Editing a nanobody against a DUF4864 domain-containing protein

The starting design is a 114-residue nanobody that sits with all three CDR loops against its target, a DUF4864 domain-containing protein from Lichenihabitantaceae. CDR1 and CDR2 lie over a largely hydrophobic patch of strands and an adjoining loop, while CDR3 reaches toward the helices beside it. Every structure and outcome here reflects how a predictive model sees the interface, and none comes from an experiment.

Target sequence: MADGDAPDAAAQTAIQSVITQQLNALQSEDGTTAESFASPGIKEKFPDPGAFMSMVHQSYSALVHPKSTHFGDLSQTALGLVQKMTIVDSKGGVWTAAYTMTQVDGQWRISGCFMLKSEAVEA

Starting nanobody: QVQLVESGGGLVQAEGSLRLSCLVSGDISDFYPLGWYRQAPGKQREFVARITPLDETDYADSVRGRFTISKDNSKKTLYLQMGSLQPEDTAVYYCRLEDFGTYWGQGTQVTVSS

Residues are numbered sequentially along each chain, without an antibody numbering scheme. In CDR1, F31 rests on target L79, and P33 on target F114. In CDR2, T52, P53 and L54 also gather around F114, with P53 reaching target L79 and L54 reaching both T77 and L79. Binder R50 and D58 lie against target L116, and binder E56 forms a salt bridge with target K84. In CDR3, F100 nestles among target K45, F46 and M55 and makes a backbone hydrogen bond to target S59.

Each round edits the parent sequence, meaning the best design so far, and is compared with it. Edits always refer to the binder.

Round 1 tries F100L+G101L in CDR3, and it scores below the parent sequence. The variant has no reliable pose, so its contacts are unknown. Leucine may cover target F46 and M55 less well than an aromatic ring does, or may crowd the spot where G101 grazes target S59.

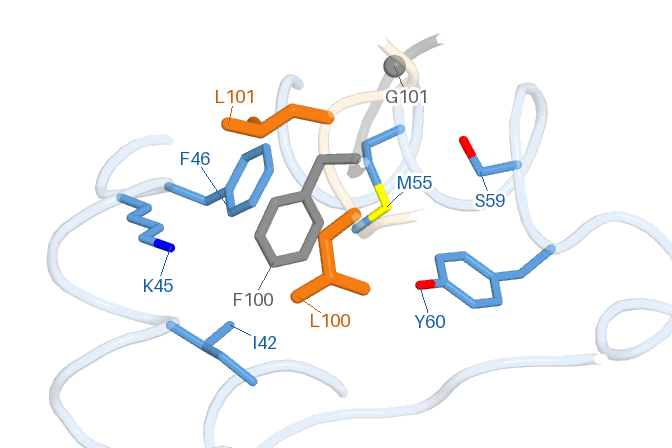
F100L+G101L near target K45, F46, M55 and S59, with old side chains in gray, new ones in orange and target residues in blue. Each close-up shows one of several predicted models, with close polar atoms joined by dashes; a bond that most other predictions lack is treated as absent in the text.

In round 2, R50F+T52D in CDR2 is predicted to impair binding. Again the model cannot place the binder with confidence. R50 lies on target L116 and T52 on target F114, so one plausible cost is bringing aspartate's charge against a nonpolar ring.

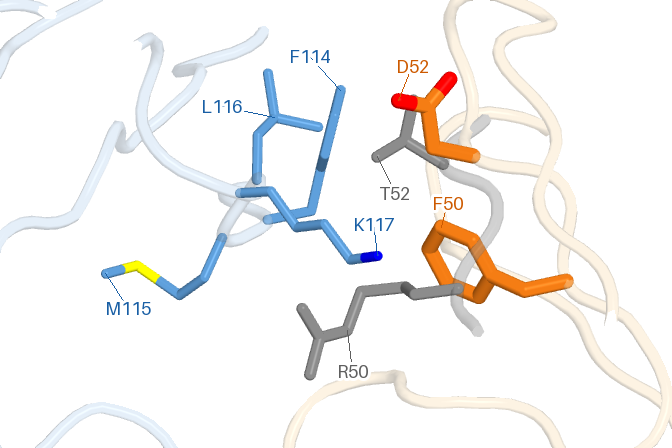
R50F+T52D beside target F114, M115, L116 and K117.

Round 3 combines L54F+F100Y and scores below the parent sequence. No dependable pose emerges. Both edits enlarge side chains that already fit against the target, at T77, L79 and F114 for L54 and at the helices for F100, so crowding is possible at either site.

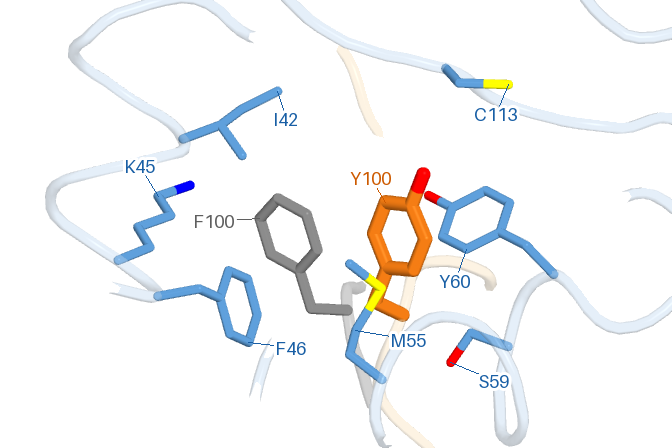
F100Y near target K45, F46, M55 and S59, with the variant laid onto the earlier design's pose.

Round 4 brings F31I+E98R, which is predicted to improve binding. The pose shifts. I31 only brushes target L79, S111, G112 and F114, whereas F31 rested on L79. In CDR3, E98 hardly reached target M115, but the longer R98 hydrogen-bonds to the backbone of target S59 and lies against target W95. Binder P33 also gains target L116, and G101 gains a backbone hydrogen bond to S59. Arginine's reach is an appealing explanation, though the edits cannot be separated. Both enter the parent sequence.

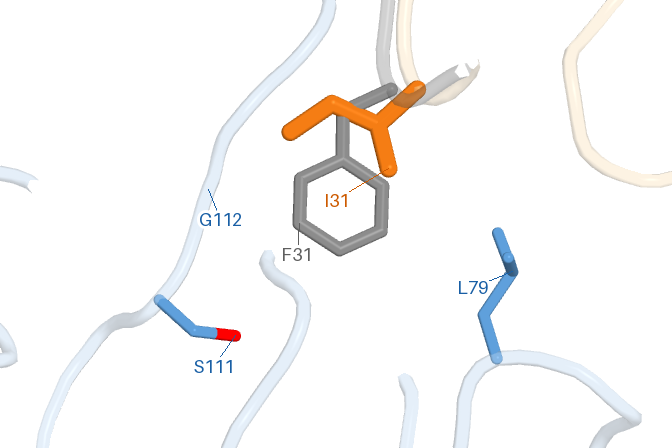
F31I beside target L79, S111 and G112.

With P53D+L54Y, round 5 scores far below the parent sequence. The variant cannot be placed reliably. P53 sits on target F114, and L54 now lies among target T77, L79, V82 and F114. A charge and a bulky polar ring probably suit this greasy surface poorly.

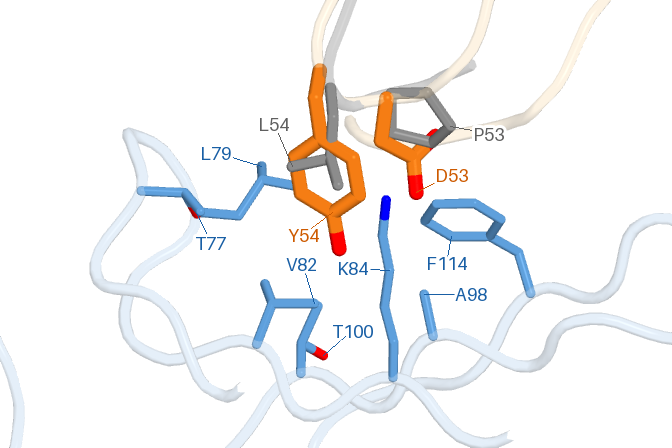
P53D+L54Y near target T77, L79, V82 and F114, with the variant laid onto the earlier design's pose.

For round 6, P33I+L54I is predicted to improve binding greatly. I33 meets the same target residues as the proline, F114 and L116. I54 keeps target T77 and F114 but gives up L79 and V82. Elsewhere, binder I31 settles onto F114 and G101 loses its hydrogen bond. These contacts do not explain so large a gain, although branched hydrophobic side chains may fit more snugly around F114. Both edits carry forward.

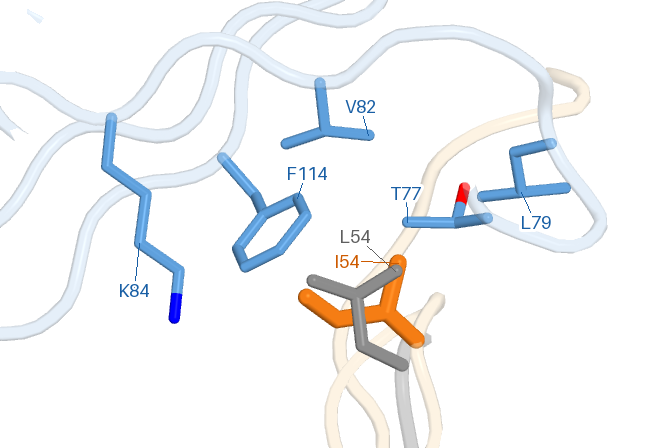
L54I among target T77, L79, V82, K84 and F114.

Round 7, P53S+F100W, scores below the parent sequence. W100 retains the phenylalanine's contacts and extends to target I42, Y60 and G112, while binder I31 picks up target C113. S53, however, only skims target L79 and F114, where proline sat firmly on F114. Losing proline's packing and rigidity may be the cost, or tryptophan may fit awkwardly despite touching more.

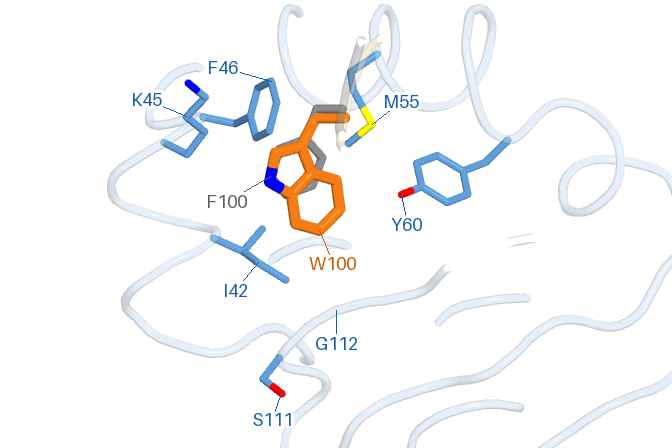
F100W among target I42, K45, F46, M55, Y60 and G112.

Round 8 tests I31F+G101H, and the pair scores above the parent sequence. I31 lay on target T100 and F114; the restored F31 lies on target G112 and C113, away from its starting place on L79. Glycine has no side chain, so it may leave a flat landing for the ring. H101 lightly touches target F46, M55, Q58 and S59, whereas G101 grazed only S59. Either edit could be responsible, and both are kept.

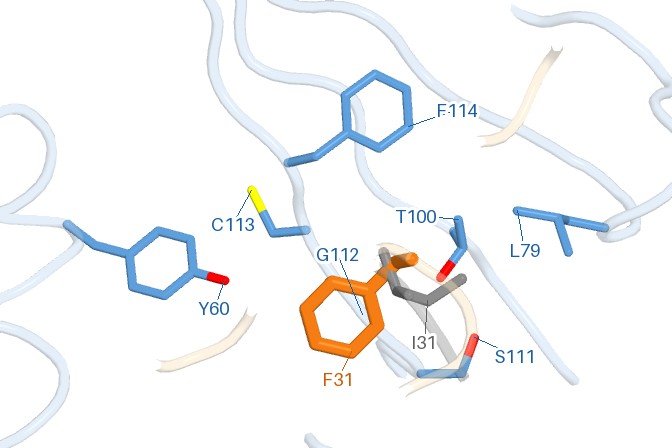
I31F near target T100, G112, C113 and F114.

In round 9, P53V+E56R is predicted to impair binding severely. There is no trustworthy pose to inspect. Arginine removes the acid that pairs with target K84 and could repel that lysine, while valine gives up the proline ring on target F114.

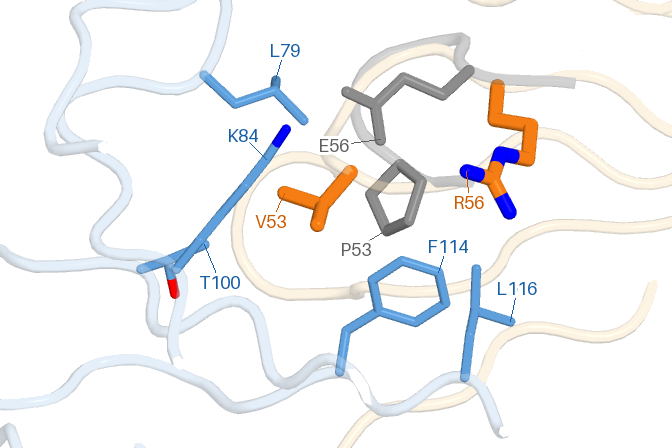
P53V+E56R near target L79, K84, F114 and L116.

F31L+P53M, in round 10, scores far below the parent sequence. Its placement is also uncertain. Both new residues are hydrophobic, which suggests that shape matters as well: F31 offers target G112 and C113 a flat face, and P53 offers target F114 a rigid ring.

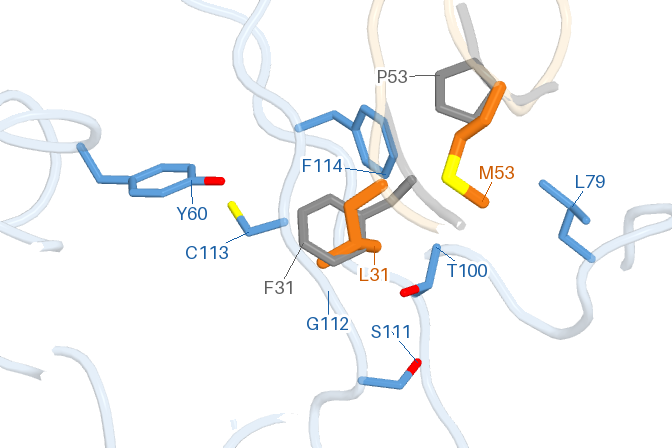
F31L+P53M near target G112, C113 and F114.

Round 11 introduces I54H+R98D, with a large predicted impairment of binding. The model settles on no convincing pose. Histidine is more polar than the isoleucine on target T77 and F114, and aspartate cannot donate a side-chain hydrogen bond to the backbone of target S59 as arginine can. Both may matter.

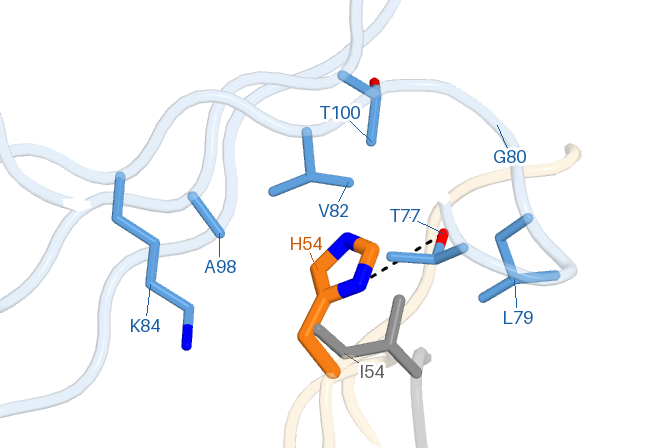
I54H near target T77, L79, V82 and K84.

Round 12 pairs P53S+R98Y and scores far below the parent sequence. The pose is again unresolved. P53S also appeared in the milder setback of round 7, which hints that R98 and its bond to target S59 are valuable, though the parent and the accompanying edit both differ.

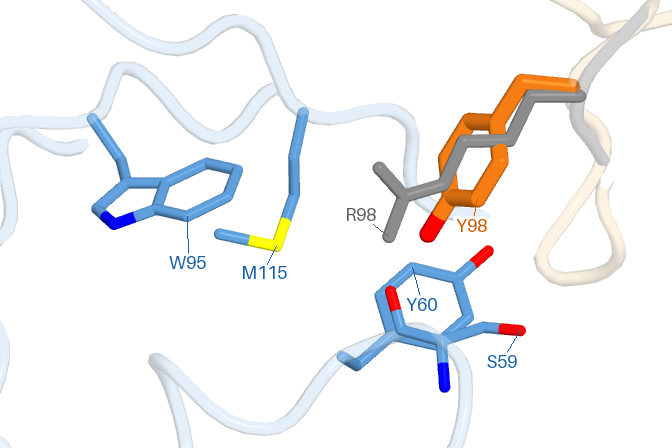
R98Y near target S59, Y60, W95 and M115, with the variant laid onto the earlier design's pose.

In round 13, I54V+E56R is predicted to impair binding sharply. The shorter V54 keeps target T77 but no longer reaches F114. R56 loses the salt bridge to target K84 and merely brushes target L116. Both variants carrying E56R fare badly, consistent with a need for an acid here, though it is never edited alone.

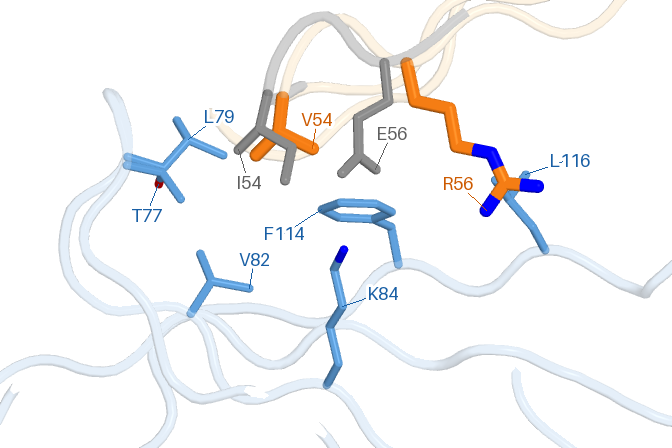
I54V+E56R near target T77, K84, F114 and L116.

Round 14 makes F31Y+I33V, which scores below the parent sequence. Y31 keeps target G112 but trades C113 for L79, T100 and S111, perhaps moving to accommodate its hydroxyl. V33 still meets target F114 and L116, with less hydrophobic surface to offer than isoleucine.

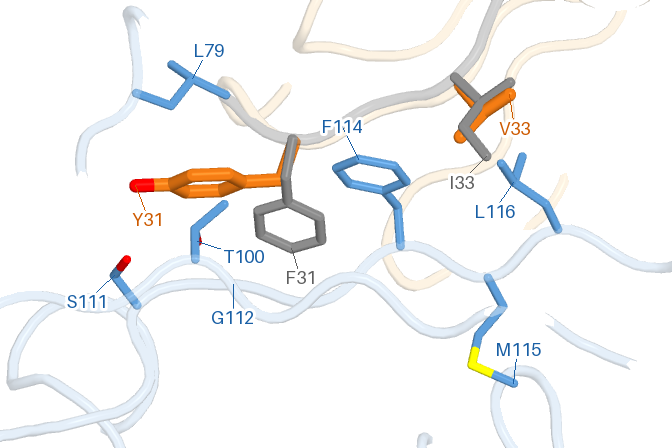
F31Y+I33V near target L79, S111, G112, F114 and L116.

With F31W+F100M, round 15 scores far below the parent sequence. W31 adds target Y60 and F114 to G112 and C113. M100 keeps target F46, M55 and the backbone bond to S59, but loses I42 and K45, both of which F100 touches in the current parent. The parent's backbone hydrogen bond from binder D99 to target Y60 also disappears. A flexible chain may fill this helical site less well than a ring.

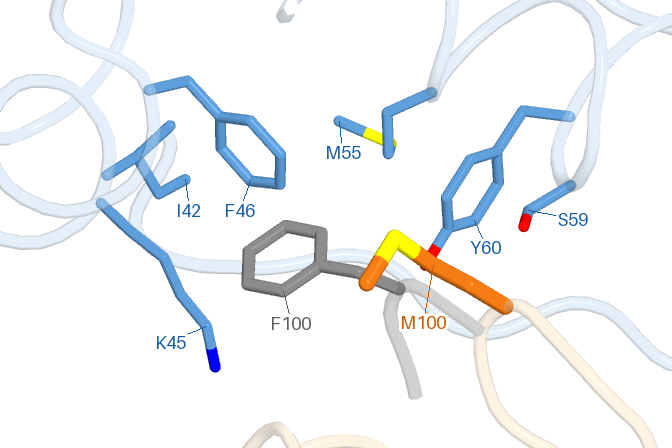
F100M among target I42, K45, F46, M55, S59 and Y60.

For F31L+F100Y in round 16, the prediction is strongly impaired binding. L31 stays on target G112 and C113. Y100 holds target F46, M55 and the S59 bond, but exchanges I42 and K45 for Y60. Binder R50 gains a hydrogen bond to the backbone of target K117, while binder D27 loses the salt bridge it makes to K45 in the parent. The added hydroxyl may push the ring out of its preferred seat.

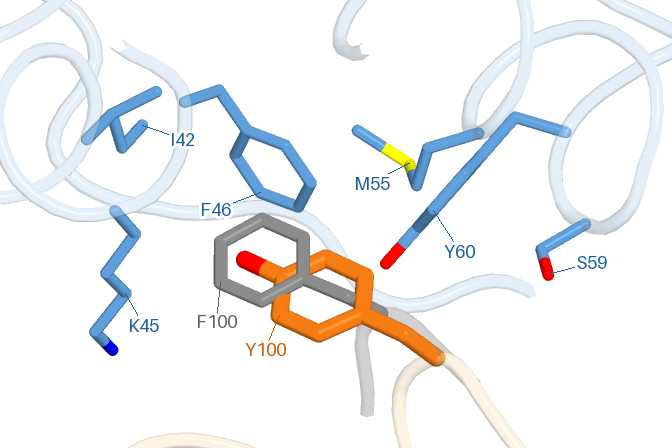
F100Y among target I42, K45, F46, M55, S59 and Y60.

Round 17 tries F31W+F100I and scores far below the parent sequence. The pose shifts, and W31 leaves target C113 to lie on target T100, S111 and G112. I100 retains target F46, M55 and the S59 bond but loses I42 and K45. The links from binder D27, R98 and D99 to target K45, S59 and Y60, respectively, all vanish. A poor fit at these edited sites seems able to disturb the polar contacts around them.

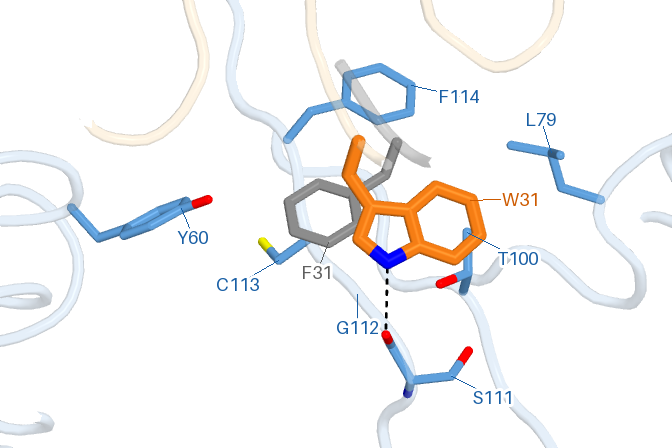
F31W near target T100, S111, G112 and C113.

The best design overall comes from round 8. It carries P33I+L54I+E98R+G101H, with position 31 back to phenylalanine. It scores far above the starting design, and its interface is predicted with confidence.

Final nanobody: QVQLVESGGGLVQAEGSLRLSCLVSGDISDFYILGWYRQAPGKQREFVARITPIDETDYADSVRGRFTISKDNSKKTLYLQMGSLQPEDTAVYYCRLRDFHTYWGQGTQVTVSS

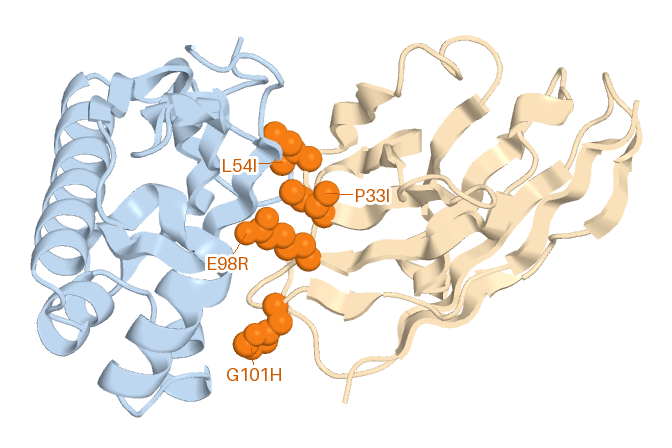
The whole final complex, with the target in pale blue, the binder in pale orange and side chains that differ from the start as orange spheres.

Because the edits come in pairs, preferences at single positions remain inferences. On the target's strands, the predictions favor a compact hydrophobic cluster around F114 and L116, built from binder I33, P53 and I54 and supported by T52 and R50. In the final pose they favor phenylalanine at binder position 31, lying over target G112 and C113, although isoleucine there was part of an earlier gain. On the helices, they favor binder F100 against target I42, K45, F46 and M55; every variant that replaces it scores lower, whether the substitute is aromatic or aliphatic.

Around these patches, the predictions favor acids at binder positions 56 and 27, facing target K84 and K45, and arginine at binder position 98, reaching the backbone of target S59. Backbone hydrogen bonds from binder D99 and F100 to target Y60 and S59 complete the arrangement, and H101 is accommodated at its edge. They argue against a positive charge opposite target K84, charges beside target F114, replacing binder P53, and putting rings or the shorter valine at binder position 54. They also caution against adding bulk just to touch more of the target, since every variant with tryptophan at binder position 31 or 100 scores below its parent.